# A minibinder against a Bacillales DinB-like protein

The starting design was a helical minibinder of 88 residues, set against a DinB-like domain-containing protein from Bacillales. All structures and binding outcomes described here were computed, and none was measured.

Target sequence: MSKQFNVTRGAFLAFVKELDEKTADIQAAYFNNTIRWHIGHVLAAYEGLLFGYPDHSSNIPADYNSLFATGTKPADWNTEPPKLADLTKHLEEQQNRINDLTDDFLAKELPFELPFGNFKTYDDIFEFLLQHENEHLGKMKAMKQVVSES

Starting design: MSYSEEAIRELASELRAAEKSDNPVMAEVARLVLNGKYDEAIKLLEDYGEKAEELTLKEVRDMVIFSYTVMRYIQLKRAREAERRRRQ

This is the structural model for those sequences.
Amino acid sequence: MSKQFNVTRGAFLAFVKELDEKTADIQAAYFNNTIRWHIGHVLAAYEGLLFGYPDHSSNIPADYNSLFATGTKPADWNTEPPKLADLTKHLEEQQNRINDLTDDFLAKELPFELPFGNFKTYDDIFEFLLQHENEHLGKMKAMKQVVSES
Amino acid sequence: MSYSEEAIRELASELRAAEKSDNPVMAEVARLVLNGKYDEAIKLLEDYGEKAEELTLKEVRDMVIFSYTVMRYIQLKRAREAERRRRQ
Repeated sequence: MSKQFNVTRGAFLAFVKELDEKTADIQAAYFNNTIRWHIGHVLAAYEGLLFGYPDHSSNIPADYNSLFATGTKPADWNTEPPKLADLTKHLEEQQNRINDLTDDFLAKELPFELPFGNFKTYDDIFEFLLQHENEHLGKMKAMKQVVSES
Repeated sequence: MSYSEEAIRELASELRAAEKSDNPVMAEVARLVLNGKYDEAIKLLEDYGEKAEELTLKEVRDMVIFSYTVMRYIQLKRAREAERRRRQ
């Protein structure tokens, strides 16, 4: 569990740390979102699904949720998005929080029945989020190649 | 049953953003939830899930995350109503 997550997050952070601010905002053809959106989306998804119970997470700025939530896109933003350095810091801090999760927490059932999918425990959600992060990393790498070659 | 006004406000903000989604099911669910039509919203999500084989992998994954947000918001709203009734 932690080995696969830490390998994936390590690669994700390495990609973000070598990205410049201008490239992060280029609107690539055939994509509705930018690389910056994808970075924030991974951060917000982990935070909401693992650390949003029983109340909400205060570990990341509250406005990130409306900037990066599923279904949003940069074209609809009406506030300044965070810088890559800020996103990197939050991703590193989140990595530490995820590594501190216990087996007892991950074995807990979700506090409600999801009407979509067959997820029952926080470990099921963590496995989903790991795949989700790796999928977005792959997409961001492809987006960078597209914008670099145009 | 505890709740947080701050959590409710933050999740409502996410749902208001989802009303602008290019996915019409997501936009309609968000609208229903924000107007207190919880059972209708849940039914719409369930119906959408019954057709999952017609969805792309991205659509399925987006809807897993979104449905978590929806259920979390509904849970908090119901907890707040229960607490307000106990105080009357």

Binder helix 4 supplied most of the interface. Its Val64, Ile65 and Tyr68 lay on a hydrophobic target surface that included Leu49, Phe112, Phe116 and Phe128, while its Arg61 formed a salt bridge with target Glu135. Helix 3 met the target loop bearing Pro115 and Phe116, and helix 1 rested against target His56.

Each variant was compared with the parent sequence, meaning the best design up to that point. All substitutions were in the binder.

## p.Ile42Val and p.Ser67Asp

Once p.Ile42Val and p.Ser67Asp were made, the binder was predicted to grip far more loosely than the parent sequence. Binder Ser67 had rested on target Pro115, which binder Ile42 only grazed. The variant could not be placed reliably. Burying a carboxylate against a nonpolar loop may have been costly, but the substitutions were not separated. Both were dropped.

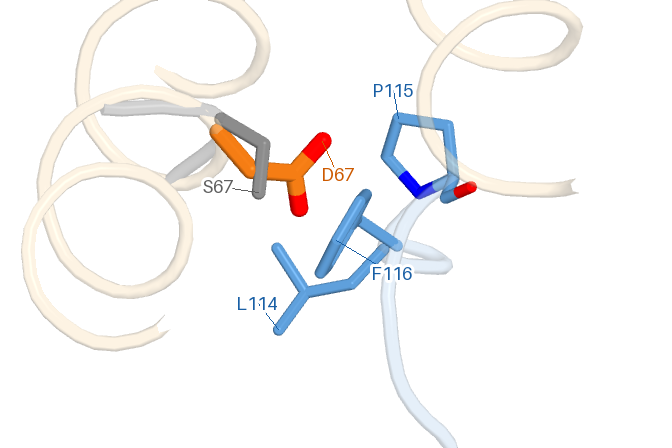
The p.Ser67Asp substitution laid onto the parent's pose, with the old side chain gray, the new one orange, and target Leu114, Pro115 and Phe116 blue. The close-ups each come from a single predicted structure, whose polar contacts are dashed; the text follows the consensus of the predictions, so the two can differ.

## p.Gln75Trp

The substitution p.Gln75Trp left the predicted stability of the complex about unchanged and was not kept. Glutamine had hydrogen-bonded to the backbone of target Pro111 and touched target Phe112. Tryptophan lay against both without that bond, so added nonpolar contact may have offset the loss.

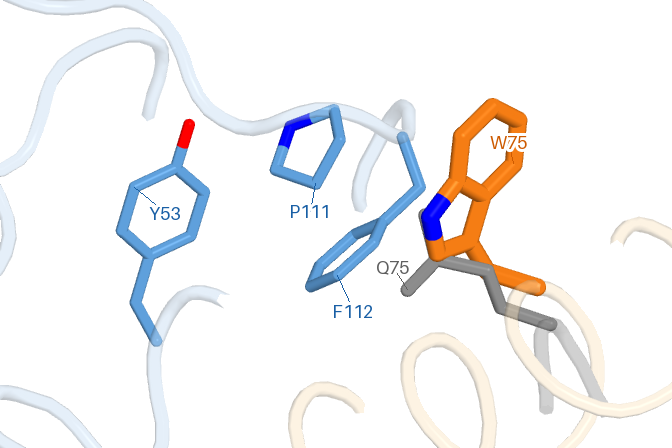
The p.Gln75Trp site beside target Tyr53, Pro111 and Phe112.

## p.Asp62Lys

The computed interface for p.Asp62Lys was likely worse than that of the parent sequence, which was retained. Both side chains touched target Thr70, but binder Lys58 now sat near target Lys139, and binder Glu46 and Met71 lost contact with target Pro115. Extra positive charge may have been unwelcome on this stretch of helix 4.

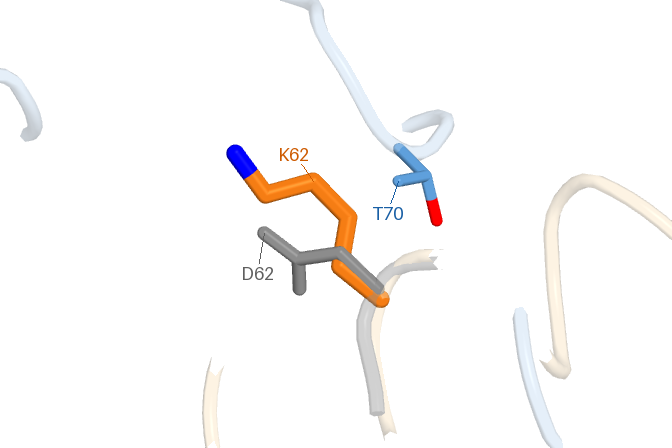
The p.Asp62Lys site next to target Thr70.

## p.Ala7Glu and p.Ser67Ala

With p.Ala7Glu and p.Ser67Ala, the modelled binder gripped far worse, and neither was kept. Binder position 7 still touched target His56, and binder Ala67 reached target Phe116 as well as Pro115. However, binder Tyr48 and Leu55 came away from that phenylalanine, and binder Glu6 from the histidine. Poorer packing was a plausible cause, although it could not be assigned to either substitution.

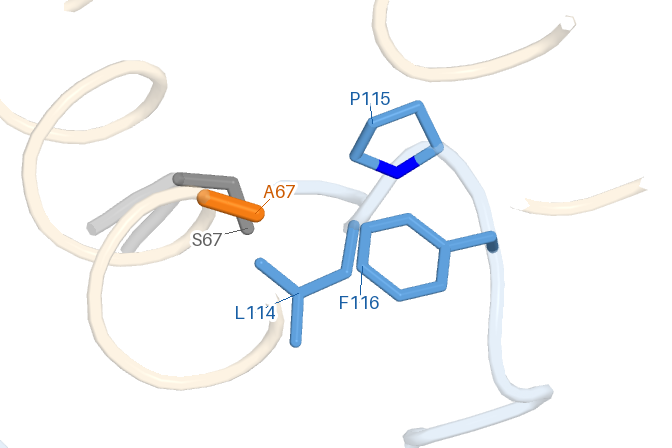
The p.Ser67Ala site with target Leu114, Pro115 and Phe116.

## p.Lys58Glu

The modelled complex suggested that p.Lys58Glu tightened binding. Lysine, early in helix 4, had only brushed target Lys139, whereas glutamate formed a salt bridge with it. That attraction apparently outweighed the nearby like charge of target Glu135. Binder Tyr68 also gained a hydrogen bond to the backbone of target Gly48. This variant became the parent sequence.

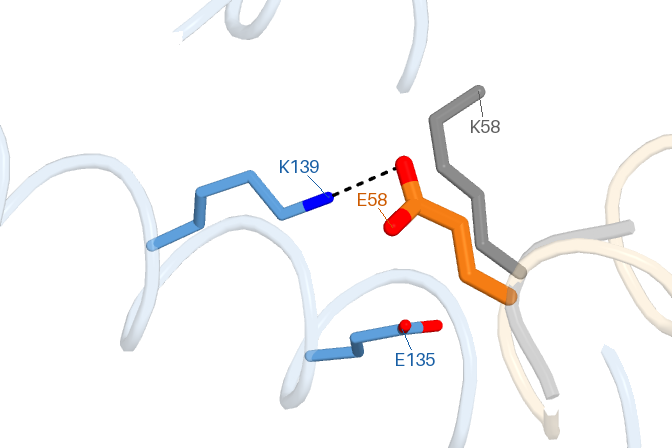
The p.Lys58Glu site with target Glu135 and Lys139.

## p.Met71Ser

The substitution p.Met71Ser seemed to hurt predicted binding and was discarded. Methionine had reached from helix 4 to target Pro115. Serine instead touched target Phe112 and hydrogen-bonded to the backbone of target Glu113. A small polar group probably could not replace a long nonpolar side chain against the proline ring.

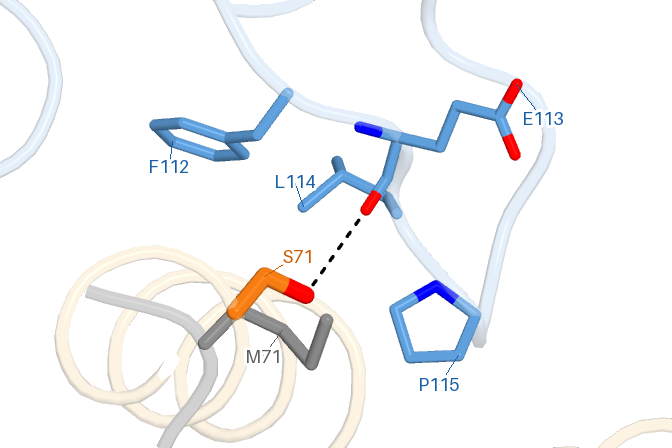
The p.Met71Ser site along target Phe112, Glu113, Leu114 and Pro115.

## p.Glu58Gln

After p.Glu58Gln, the binder was expected to hold the target more loosely than the parent sequence did. The salt bridge to target Lys139 disappeared, leaving only glancing contact with it and with target Glu135. Because glutamine is similar in size but neutral, the comparison pointed to the charge as the useful feature. Binder Glu58 stayed.

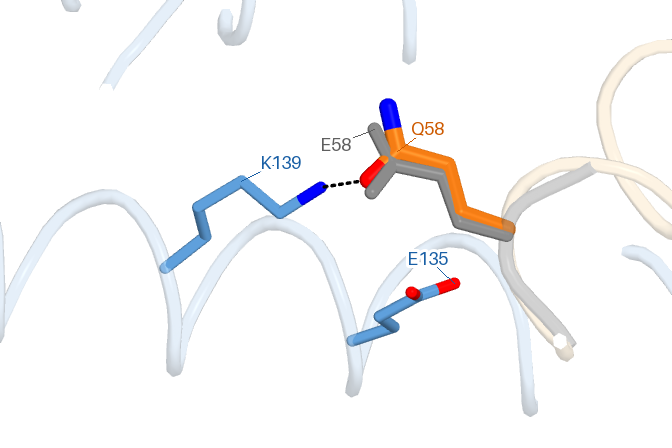
The p.Glu58Gln site with target Glu135 and Lys139.

## p.Leu45Met and p.Arg61His

Together, p.Leu45Met and p.Arg61His were predicted to stabilize the complex. On helix 3, methionine lay against target Pro115 as leucine had. Histidine gave up arginine's salt bridge to target Glu135 but still touched it and target Phe128, and added target Gln131 and His132. Binder Leu55, Ile65 and Met71 also regained hydrophobic contacts. Better overall seating may explain the gain, though neither substitution was tested alone. Both entered the parent sequence, joining p.Lys58Glu.

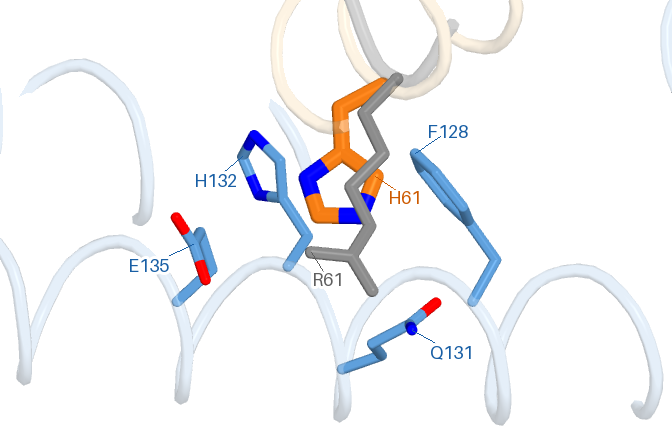
The p.Arg61His site facing target Phe128, Gln131, His132 and Glu135.

## p.Tyr68Gln

The predicted interface for p.Tyr68Gln was likely far worse than that of the parent sequence, so tyrosine stayed. Its ring had lain among target Leu49, Phe112 and Leu114, with a hydrogen bond to the Leu49 backbone. Glutamine bonded to target Tyr53 and the backbone of target Gly48, but lost target Leu114. New hydrogen bonds apparently could not make up for aromatic bulk in this hydrophobic pocket.

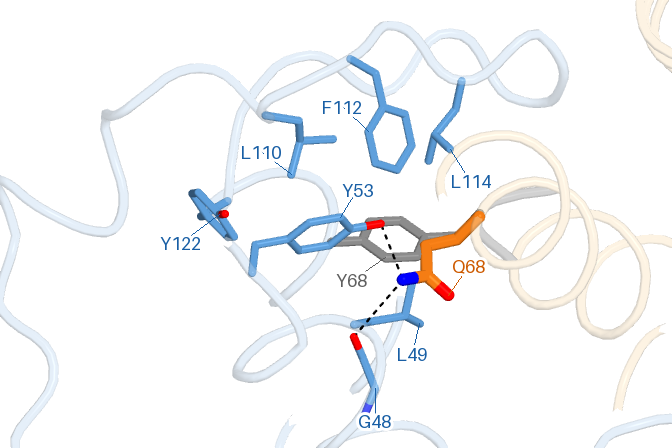
The p.Tyr68Gln site among target Gly48, Leu49, Tyr53, Phe112 and Leu114.

## p.Glu6Ala and p.Ala7Ser

With p.Glu6Ala and p.Ala7Ser, the predicted grip was about the same, and the pair was not adopted. Shortening binder residue 6 removed most of its contact with target His56, while binder Ser7 gained hydrogen bonds to that histidine's backbone and side chain. Such bonds may earn little at an interface edge, where water competes for them.

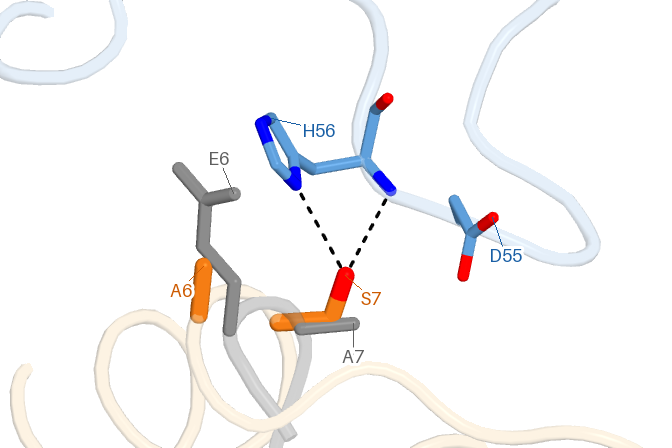
The p.Glu6Ala and p.Ala7Ser sites near target Asp55 and His56.

## p.Gln75Arg

The model suggested that p.Gln75Arg did not appreciably change binding, and the parent sequence stood. Arginine exchanged glutamine's bond to the backbone of target Pro111 for packing and a hydrogen bond with target Tyr53. As with tryptophan here, one set of contacts seemed about as good as another.

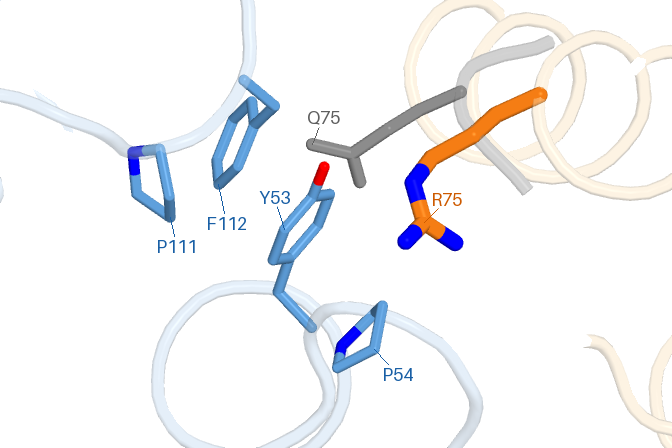
The p.Gln75Arg site with target Tyr53, Pro54, Pro111 and Phe112.

## p.Leu57Gln and p.His61Ser

The pair p.Leu57Gln and p.His61Ser seemed not to matter for predicted binding and was not kept. Binder Gln57 lost most of leucine's contact with target Glu135. Binder Ser61 gave up target Gln131 and His132 but still touched target Phe128, and its new hydrogen bond to target Glu135 may have compensated.

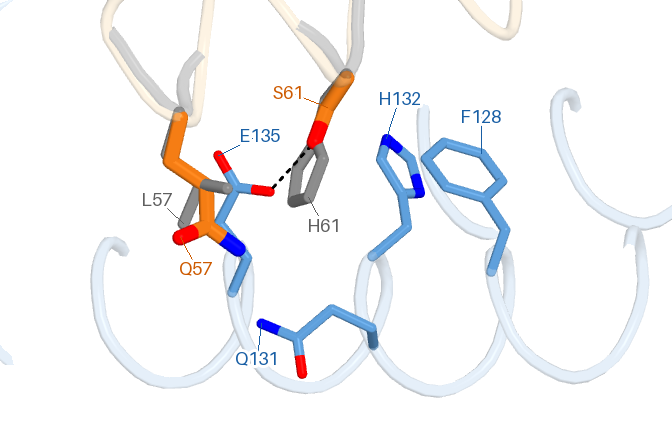
The p.Leu57Gln and p.His61Ser sites with target Phe128, Gln131, His132 and Glu135.

## p.Ile65Arg and p.Gln75Lys

Once p.Ile65Arg and p.Gln75Lys were introduced, the computed grip was far looser, and both were rejected. Binder Ile65 had nestled against target Leu49, Phe128 and His132, whereas arginine met only target Ala45. Binder Lys75 touched target Tyr53 in place of the bond to target Pro111. Since position 75 had tolerated other residues, a charge in the hydrophobic centre was a plausible explanation, but it was not isolated.

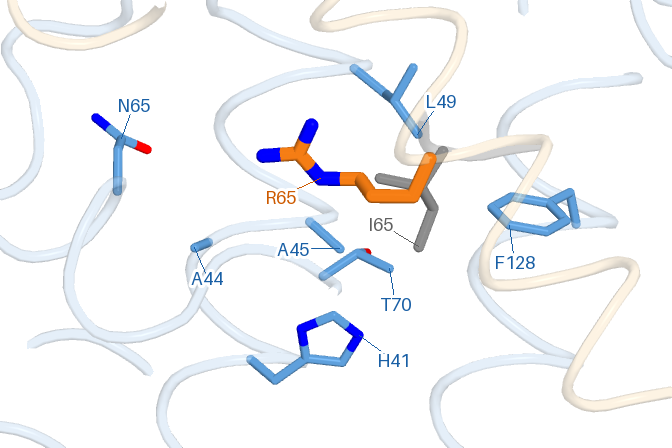
The p.Ile65Arg site amid target residues including Ala45, Leu49 and Phe128.

## p.Glu6Met and p.Val60Thr

The combination of p.Glu6Met and p.Val60Thr left the modelled complex about as stable as before and was not carried forward. Methionine lost glutamate's contact with target His56 and found no lasting partner. Threonine kept valine's contact with target Phe116, probably because the two share a branched shape.

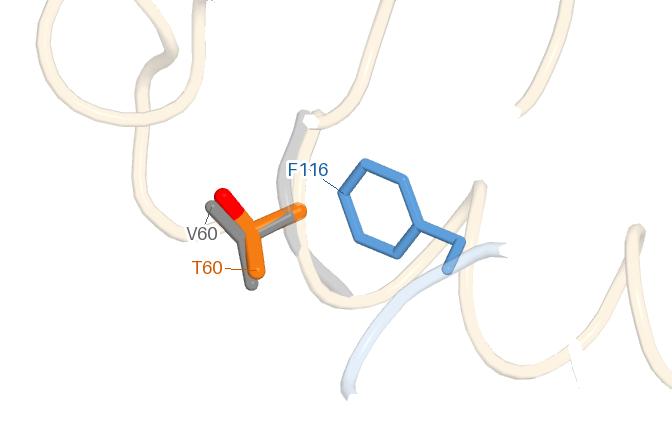
The p.Val60Thr site beside target Phe116.

## p.Glu6Met and p.His61Trp

The computed interface for p.Glu6Met with p.His61Trp was likely worse than that of the parent sequence, which remained in place. Methionine again lost target His56, while tryptophan touched the same target residues as histidine. The larger ring might have fitted less comfortably, but the contacts did not explain the decline.

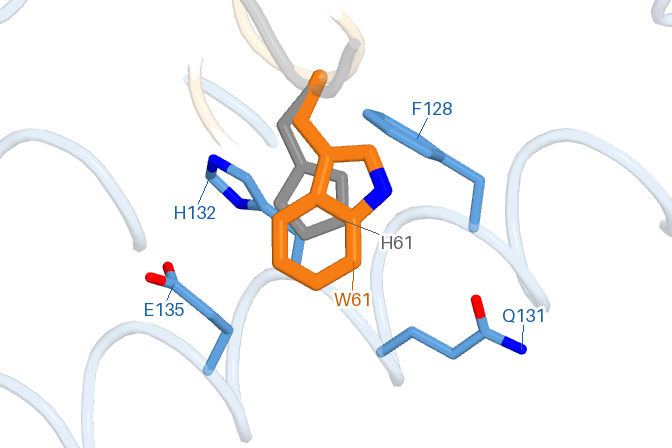
The p.His61Trp site facing target Phe128, Gln131, His132 and Glu135.

## p.Glu6Ala

With p.Glu6Ala alone, the binder was predicted to grip about the same, so glutamate stayed. Alanine made no persistent contact with the target, which suggested that the contact between binder Glu6 and target His56 contributed little.

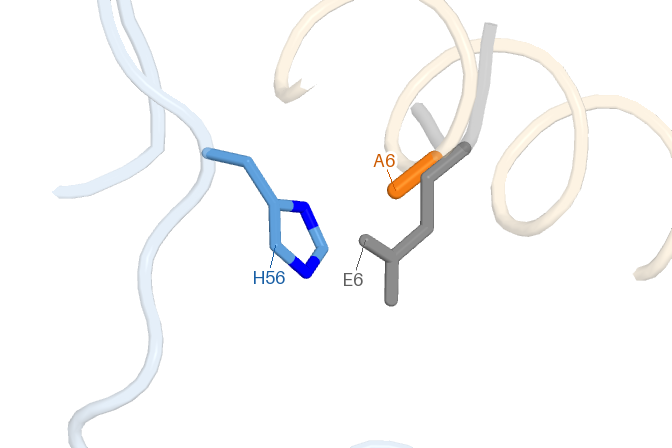
The p.Glu6Ala site near target His56.

## p.His61Leu and p.Asp62Thr

The modelled complex suggested that p.His61Leu with p.Asp62Thr loosened binding greatly, and neither was kept. Leucine retained histidine's target neighbours, while threonine lost most of aspartate's contact with target Thr70. These modest shifts did not account for so large a drop. Lost polarity at binder position 61 or lost charge at 62 could have contributed.

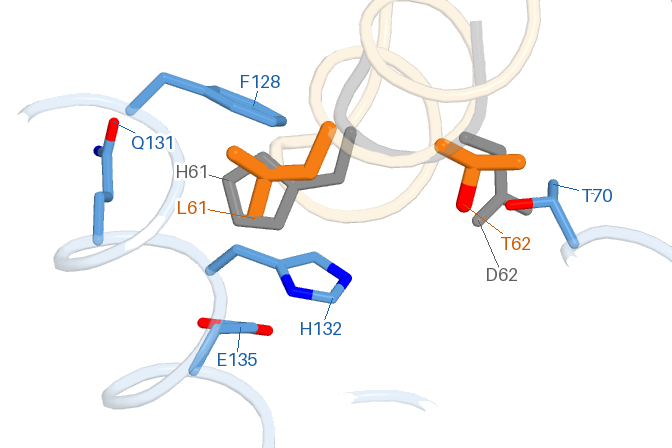
The p.His61Leu and p.Asp62Thr sites with target Thr70, Phe128, Gln131, His132 and Glu135.

## p.Glu46Arg and p.Ile65Leu

The pair p.Glu46Arg and p.Ile65Leu appeared to make little difference to predicted binding and was not adopted. Arginine, on helix 3, still touched target Pro115 and added a salt bridge to target Glu113. Leucine kept isoleucine's contacts with target Leu49, Phe128 and His132 and added target Ala45. The hydrophobic fit seemed preserved, and the extra charge pair brought no evident net gain.

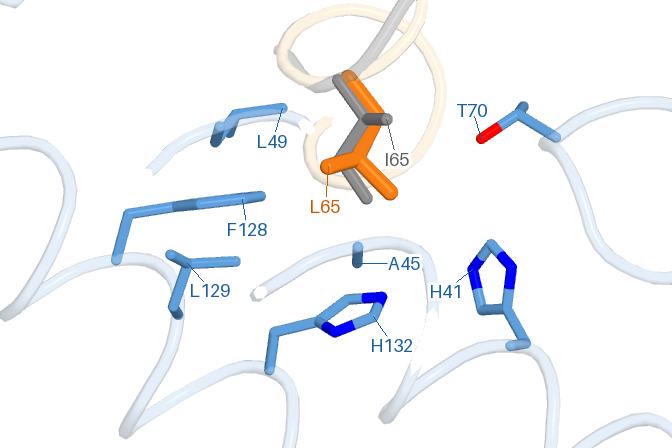
The p.Ile65Leu site amid target residues including Ala45, Leu49, Phe128 and His132.

## The final design and what the target wants

The best design overall carried p.Leu45Met, p.Lys58Glu and p.Arg61His. It was predicted to bind far better than the starting design, with a confidently modelled interface.

Final sequence: MSYSEEAIRELASELRAAEKSDNPVMAEVARLVLNGKYDEAIKLMEDYGEKAEELTLEEVHDMVIFSYTVMRYIQLKRAREAERRRRQ

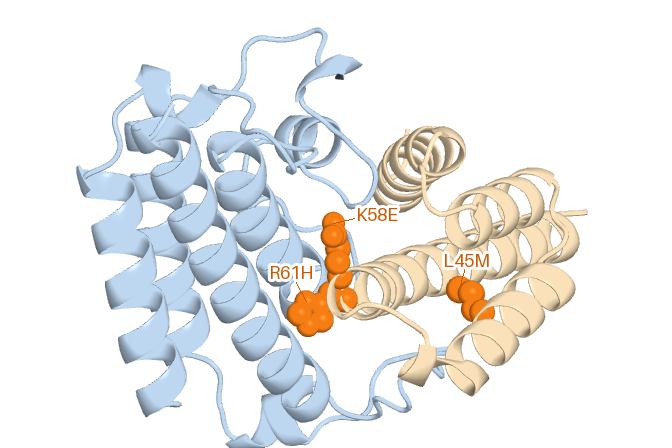
The whole final complex, with the target pale blue, the binder pale orange and the side chains that differ from the start as orange spheres.

The predictions favored a hydrophobic face on binder helix 4, running alongside its Val64: an aliphatic residue at 65, aromatic tyrosine at 68 and a long nonpolar side chain at 71. They also favored a negative charge at binder position 58, opposite target Lys139, and binder Met45 together with His61. Binder positions 6 and 75 were permissive, and extra hydrogen bonds alone were a poor guide to improvement.

The predictions argued against smaller polar residues at binder positions 68 and 71, and against lysine at 58 or 62. With less certainty, because the evidence came from paired substitutions, they favored keeping binder Ser67 and avoiding arginine at 65, threonine at 62, and tryptophan or leucine at 61.